# Editing a minibinder against DnaK

The target was the molecular chaperone DnaK, possibly a single domain of it.

Target sequence: MAAIIGIDLGTTRSAVAHIKDGEPEIIENSEGERVTPSIVAFDDGERLVGKPAKNQMVTNEENTVKSIKRHMGEDYTVTLEGEEYTPQEISSMILQKLKQDAEDKIGEEVTKAVITVPAHFDDTQRQATKDAGEIAGLEVERILNEPTAASFFSIRIR

Starting binder sequence: MTEEEKKKFEERKKALDAILAIMYDKLKNGEPFDISLDGMDEEERKYYEEQKPKMMEKLKKELEQ

Predicted structure:
């Protein structure tokens, strides 16, 4: 059976997790890190996602996009090396990297994901998130709400 | 519950497990995270409410070390 992953698709950073033998495990990306910058770039026709995109951002600002989550569900495009991309298309590139990194670490095909979104996302923004997953080759099994602000004291152990 | 419903529920349990794994890691690193029960059906809520305290107890023990 194909594996399923949980994705925190953040404005600045994204993370992937699964359960291995009943234990929670964050999946390290191909750079050996637990989080992936939510940054996409094109450099001479090559698509860069995450840390590689971040590393060349200063010298390639015009073809680097960050924080695309702020535009999910909007009638908005970004132009990268002369081509226009929607927020869901850019997000799909991030999701595709997360999917590939997960498959590499798990050793199994990954076809399904659960993705968290801000609680205030409307139906259009949620659909754009599902569309991004579908473009990336992921069935978005569930979209779940992130906590609101003011919850940064996160553990309440009685 | 039909056999098809049971099969779909088993698949969704894996999704809920994945979300619990994200919660565990975020909370372990001091980041806020919680999940609304909105959109969960009765079986999903029952499973989640059963598993979350187990995950939190495990996290509590790990943090005490």

All structures and effects on binding were computed predictions, not measurements.

## The first helix and the adjoining loop

The first mutant, E11I/A15G, altered the binder's first helix, where Glu11 formed a salt bridge with target Lys112 and Ala15 grazed target Ile4, Val114 and Glu141. Introducing the pair was predicted to raise binding greatly, and it became the current lead. Ile11 packed against target Ile4 and Lys112, while binder Ile19 reached target Gly6 and binder Ile22 reached target Ala15 and Val16. A nonpolar side chain at 11 and less bulk at 15 may together have seated the helix closer to the target's strands.

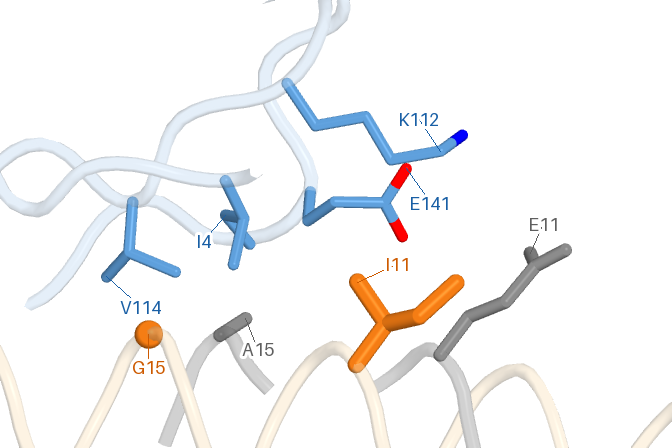
E11I/A15G near target Ile4, Lys112, Val114 and Glu141, with old side chains gray, new ones orange and target residues blue. In every panel, a dashed line is a polar contact in that particular model; the text goes by what most predictions agree on, which may be fewer bonds.

In D17S/G39N, binder Asp17 had rested on target Ile19, and loop residue Gly39 had skimmed the target from Arg142 to Asn145. The predicted consequence was weaker binding, and the mutant was dropped. Ser17 kept its contact, and Asn39 hydrogen-bonded to target Arg142 and Ile143. However, packing on target Leu144 and Thr116 was lost elsewhere, which may have outweighed the new bonds.

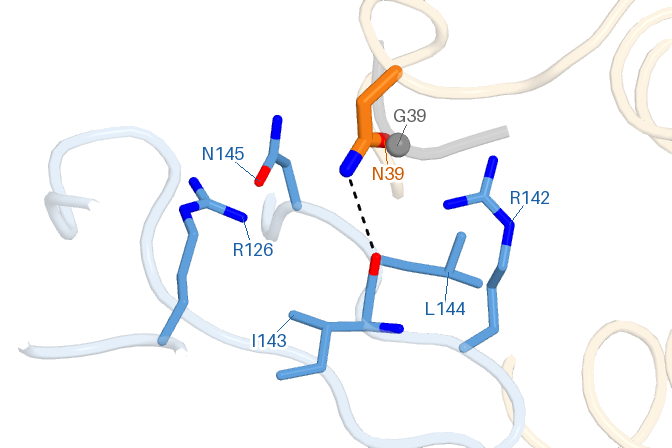
G39N beside target Arg142, Ile143, Leu144 and Asn145.

L16P/E44D replaced binder Leu16, which lay against target Leu144, and second-helix Glu44, which formed a salt bridge with target Arg142. In the model, the pair appeared to leave the binder far worse at binding. No reliable complex emerged, so new contacts could not be read. Proline could have disrupted the helix, and the shorter aspartate could have fallen short of the arginine.

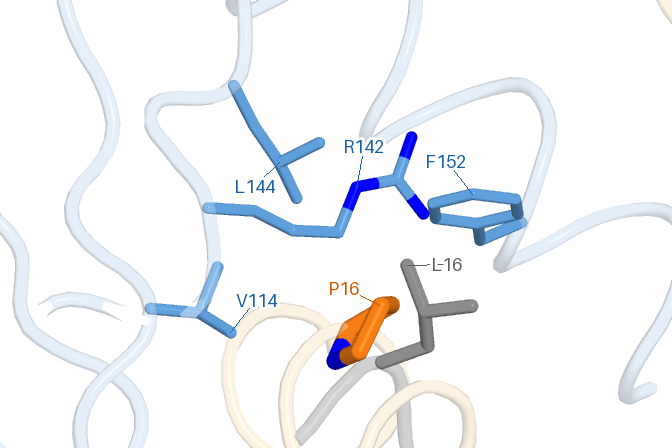
L16P with target Val114, Arg142, Leu144 and Phe152.

E31S/I35H changed the binder's loop, where Glu31 paired with target Arg13 and Ile35 sat on target Thr116 and Leu144. Introducing these edits was predicted to lower binding sharply, leaving the binder's placement uncertain. Removing a salt bridge and putting a polar ring at a largely nonpolar contact were both plausible causes.

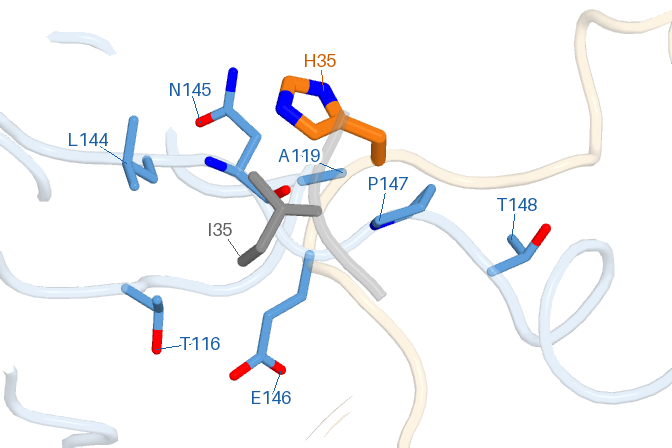
I35H laid onto the earlier design's pose, near target Thr116, Leu144 and Pro147.

## The face against the target's strands

Next came G15M/D38Y. Binder Gly15 had lightly touched target Ile4, Gly6 and Val114, and binder Asp38 had brushed target Asn145. As a consequence of the edits, modelled binding worsened greatly, with no dependable arrangement of the chains. Methionine probably lacked room beneath the helix, although the tyrosine could also have contributed.

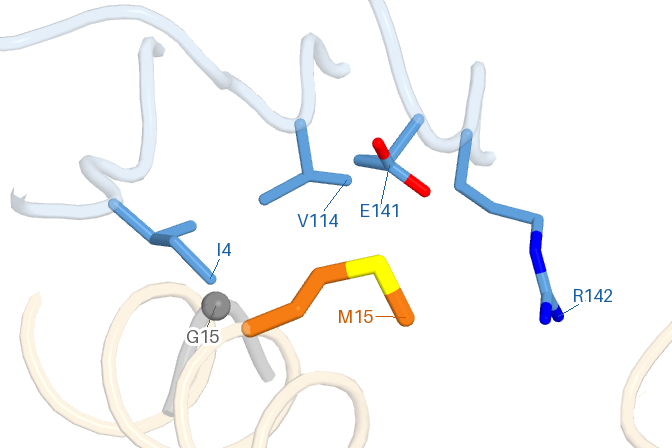
G15M facing target Ile4, Val114, Glu141 and Arg142.

R12K/I35M exchanged binder Arg12, which lay against the like-charged target Arg142, and binder Ile35, the partner of target Thr116 and Leu144. In the model, this mutant appeared much poorer at binding and could not be placed with confidence. The loop may have needed a compact, branched side chain at 35, but the effects of the two edits could not be separated.

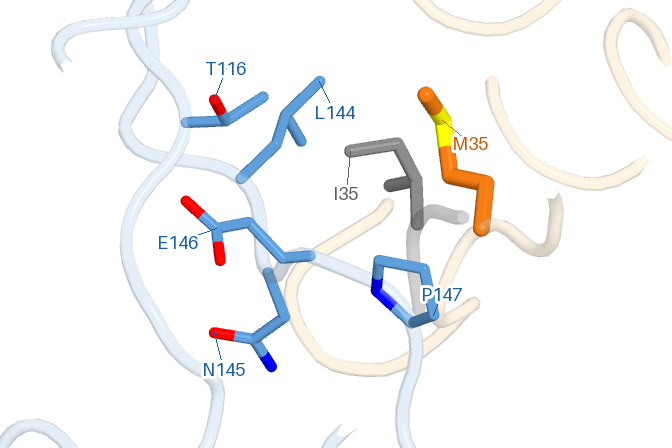
I35M near target Thr116, Leu144 and Asn145.

In A18I/K52Q, binder Ala18 had nestled against target Ala17 and His18, whereas binder Lys52 had no consistent partner. Introducing both edits was expected to lower binding severely, and no trustworthy complex was obtained. Crowding by isoleucine at the close-fitting position 18 seemed the likelier cause.

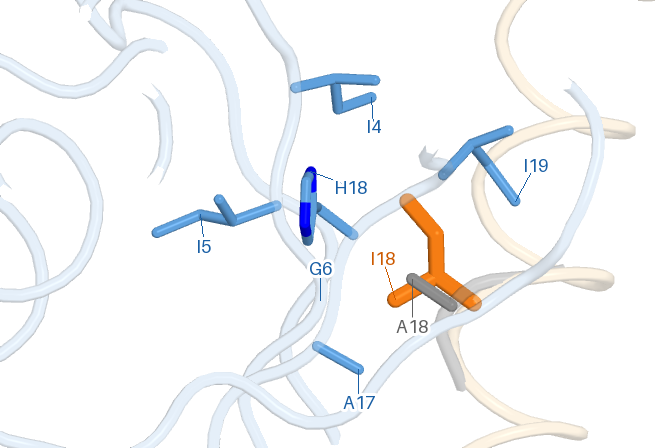
A18I among target Gly6, Ala17, His18 and Ile19.

I19V/A21S edited binder Ile19, which spanned target Gly6, Val114, Thr116 and Leu144, and binder Ala21, which touched target Pro24. The computed consequence was that binding worsened, so E11I/A15G remained the current lead. Ser21 still met the proline, but Val19 no longer reached target Thr116 or Leu144, and binder Ile22 lost target Ile7. Valine was probably too short to cover this patch.

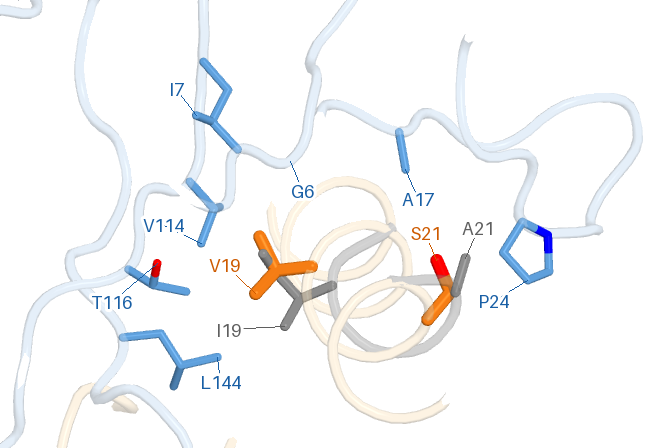
I19V/A21S with target Gly6, Pro24, Val114, Thr116 and Leu144.

## Around target Arg142

R12K/E44K changed two binder residues that leaned on target Arg142: the like-charged Arg12 and the salt-bridged Glu44. In the model, the edits appeared to leave binding far weaker, without a credible bound position. Lys44 would have turned an attraction into a repulsion, although R12K, shared with an earlier poor mutant, could not be cleared.

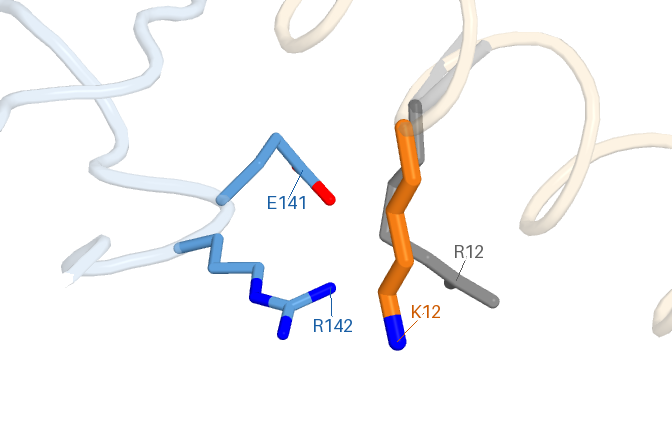
R12K beside target Glu141 and Arg142.

I35V/D41T shortened binder Ile35, on target Thr116 and Leu144, and replaced binder Asp41, another salt-bridge partner of target Arg142. Introducing them was predicted to lower binding, and the current lead stood. Val35 kept only the leucine contact and Thr41 scarcely reached the arginine. New salt bridges from binder Lys8 and Arg12 to target Glu141 apparently did not make up for these losses.

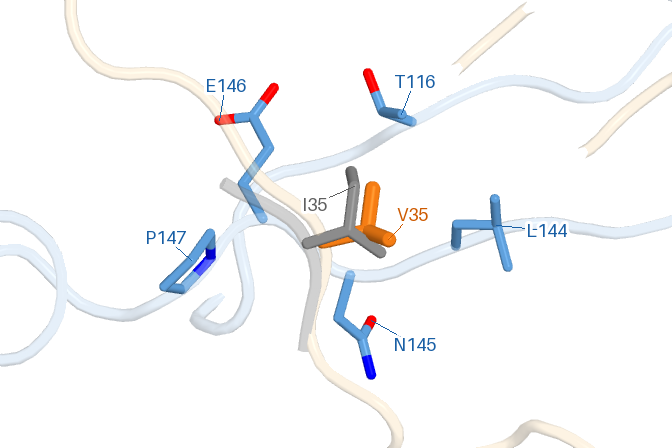
I35V near target Thr116, Leu144 and Pro147.

G39N/E43A revisited binder Gly39, which only skirted target Arg142 to Asn145, along with binder Glu43, which had no lasting contact. The predicted consequence was improved binding, and this mutant became the current lead. Asn39 packed against target Leu144, binder Phe33 gained target Thr116, and binder Ile11 and Arg12 engaged target Glu141, though some helix packing was lost. Since G39N had also appeared in a weaker mutant, the accompanying edit seemed to matter.

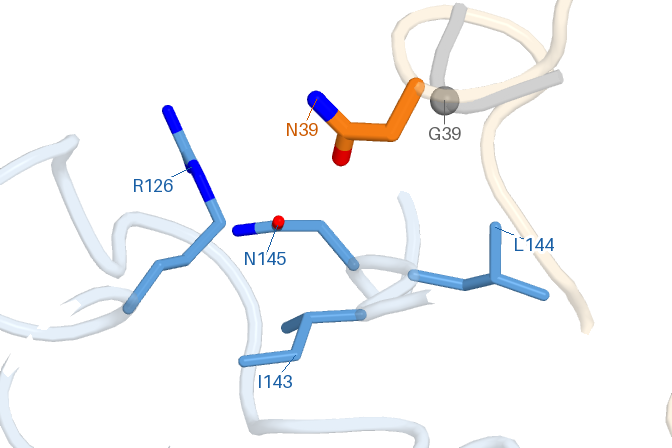
G39N with target Arg126, Ile143, Leu144 and Asn145.

In R12V/I35V, binder Arg12 had bridged to target Glu141 while pressing against target Arg142, and binder Ile35 had covered target Thr116 and Leu144. In the model, the pair appeared to make the binder better at binding, and both edits were carried forward. Val12 packed against the arginine, and this time Val35 kept both partners. Relief of charge repulsion at 12 was a plausible reason, though that edit was never tested alone.

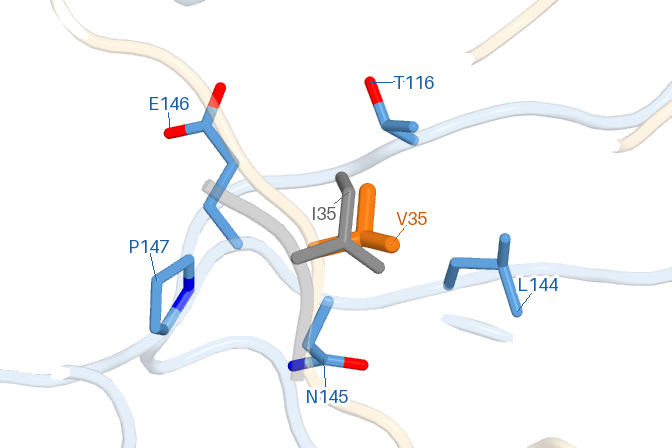
I35V against target Thr116, Leu144 and Asn145.

## The interface rim and loop position 39

K8Q/K58R replaced binder Lys8, paired with target Glu141 near target Arg142, and binder Lys58, just within reach of target Glu23. Introducing the edits was predicted to leave binding about the same, and they were not kept. Gln8 hydrogen-bonded to target Glu141, while Arg58 formed a salt bridge with target Glu23. One polar interaction may simply have offset another.

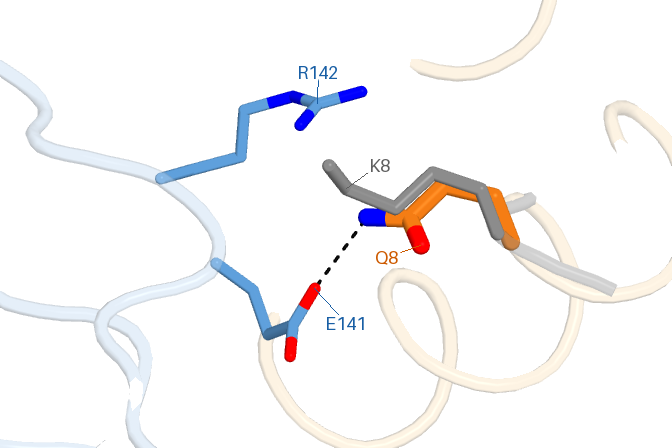
K8Q next to target Glu141 and Arg142.

D17S/K52R concerned binder Asp17, on target Ile19, and binder Lys52, which lacked a regular partner. Computed binding held roughly level, so the current lead stayed. Ser17 preserved its contact, Arg52 reached target Ile155, and binder Phe33 met target Glu146, but the added contacts brought no evident benefit.

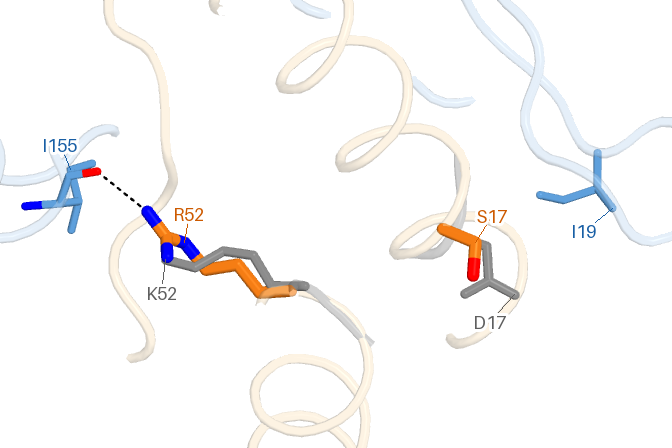
D17S/K52R with target Ile19 and Ile155.

N39Q/K46A lengthened binder Asn39, then hydrogen-bonded to the backbone of target Ile143, and trimmed binder Lys46, which made no persistent contact. In the model, this mutant appeared better at binding, and it became the current lead. Gln39 packed against target Arg126, Ile143, Leu144 and Asn145 and hydrogen-bonded to the backbone of that asparagine. Its longer reach probably helped, although helix-favoring Ala46 might have shared the credit.

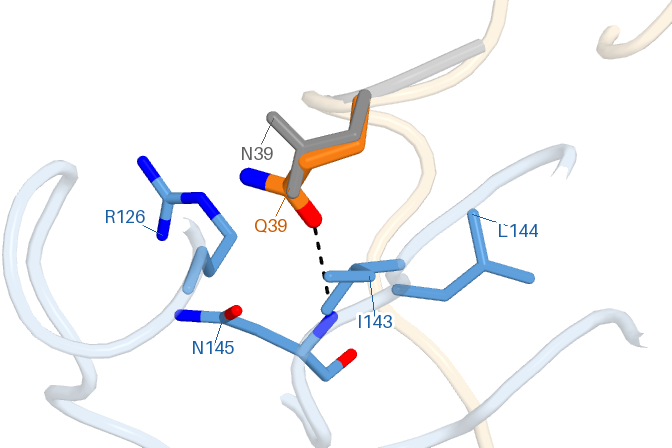
N39Q among target Arg126, Ile143, Leu144 and Asn145.

Q39N/K58E shortened binder Gln39, with its contacts to target Arg126 and Ile143 through Asn145, and reversed the charge of binder Lys58 near target Glu23. Introducing the pair was predicted to lower binding drastically, and the bound arrangement became uncertain. Because earlier leads had tolerated Asn39, repulsion between binder Glu58 and target Glu23 seemed a likely contributor.

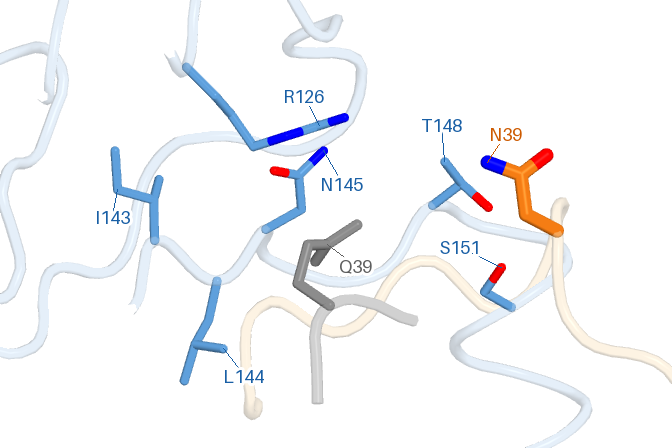
Q39N laid onto the earlier design's pose, near target Arg126, Ile143, Leu144 and Asn145.

## The whole interface

The best design was the N39Q/K46A mutant, which carried E11I/R12V/A15G/I35V/G39Q/E43A/K46A relative to the starting binder and was predicted to bind far better than it.

Final sequence: MTEEEKKKFEIVKKGLDAILAIMYDKLKNGEPFDVSLDQMDEAERAYYEEQKPKMMEKLKKELEQ

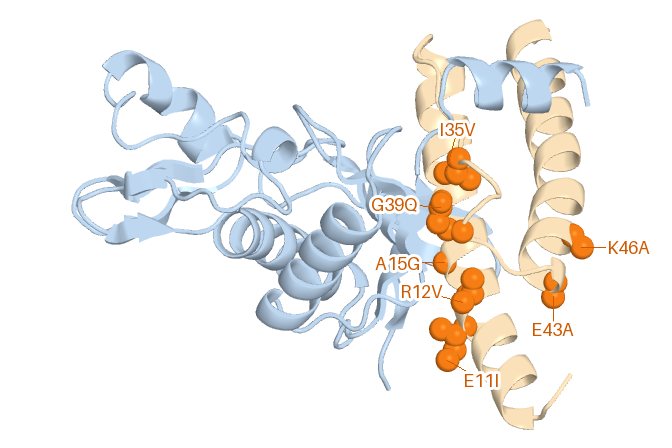
The final complex, with the target pale blue, the binder pale orange and side chains that differ from the start as orange spheres.

The predictions favored a close-fitting, nonpolar first helix against the target's strands. Binder Ile11, Val12, Ile19 and Ile22 supplied the packing, with small residues at 15 and 18. In the binder's loop, they favored Phe33, isoleucine or valine at 35 over target Thr116 and Leu144, and glutamine at 39 reaching the target's backbone. Complementary charges surrounded this core: binder Asp41 and Glu44 met target Arg142, while binder Asp25, Lys26 and Glu31 paired with target Arg34, Asp8 and Arg13, respectively.

Since edits always came in pairs, the warnings remained inferences. The predictions argued against bulk at binder positions 15 and 18, proline at 16, a shorter side chain at 19, lysine at 12, and histidine or methionine at 35. They also disfavored disturbing the acids around target Arg142 or placing an acid near target Glu23.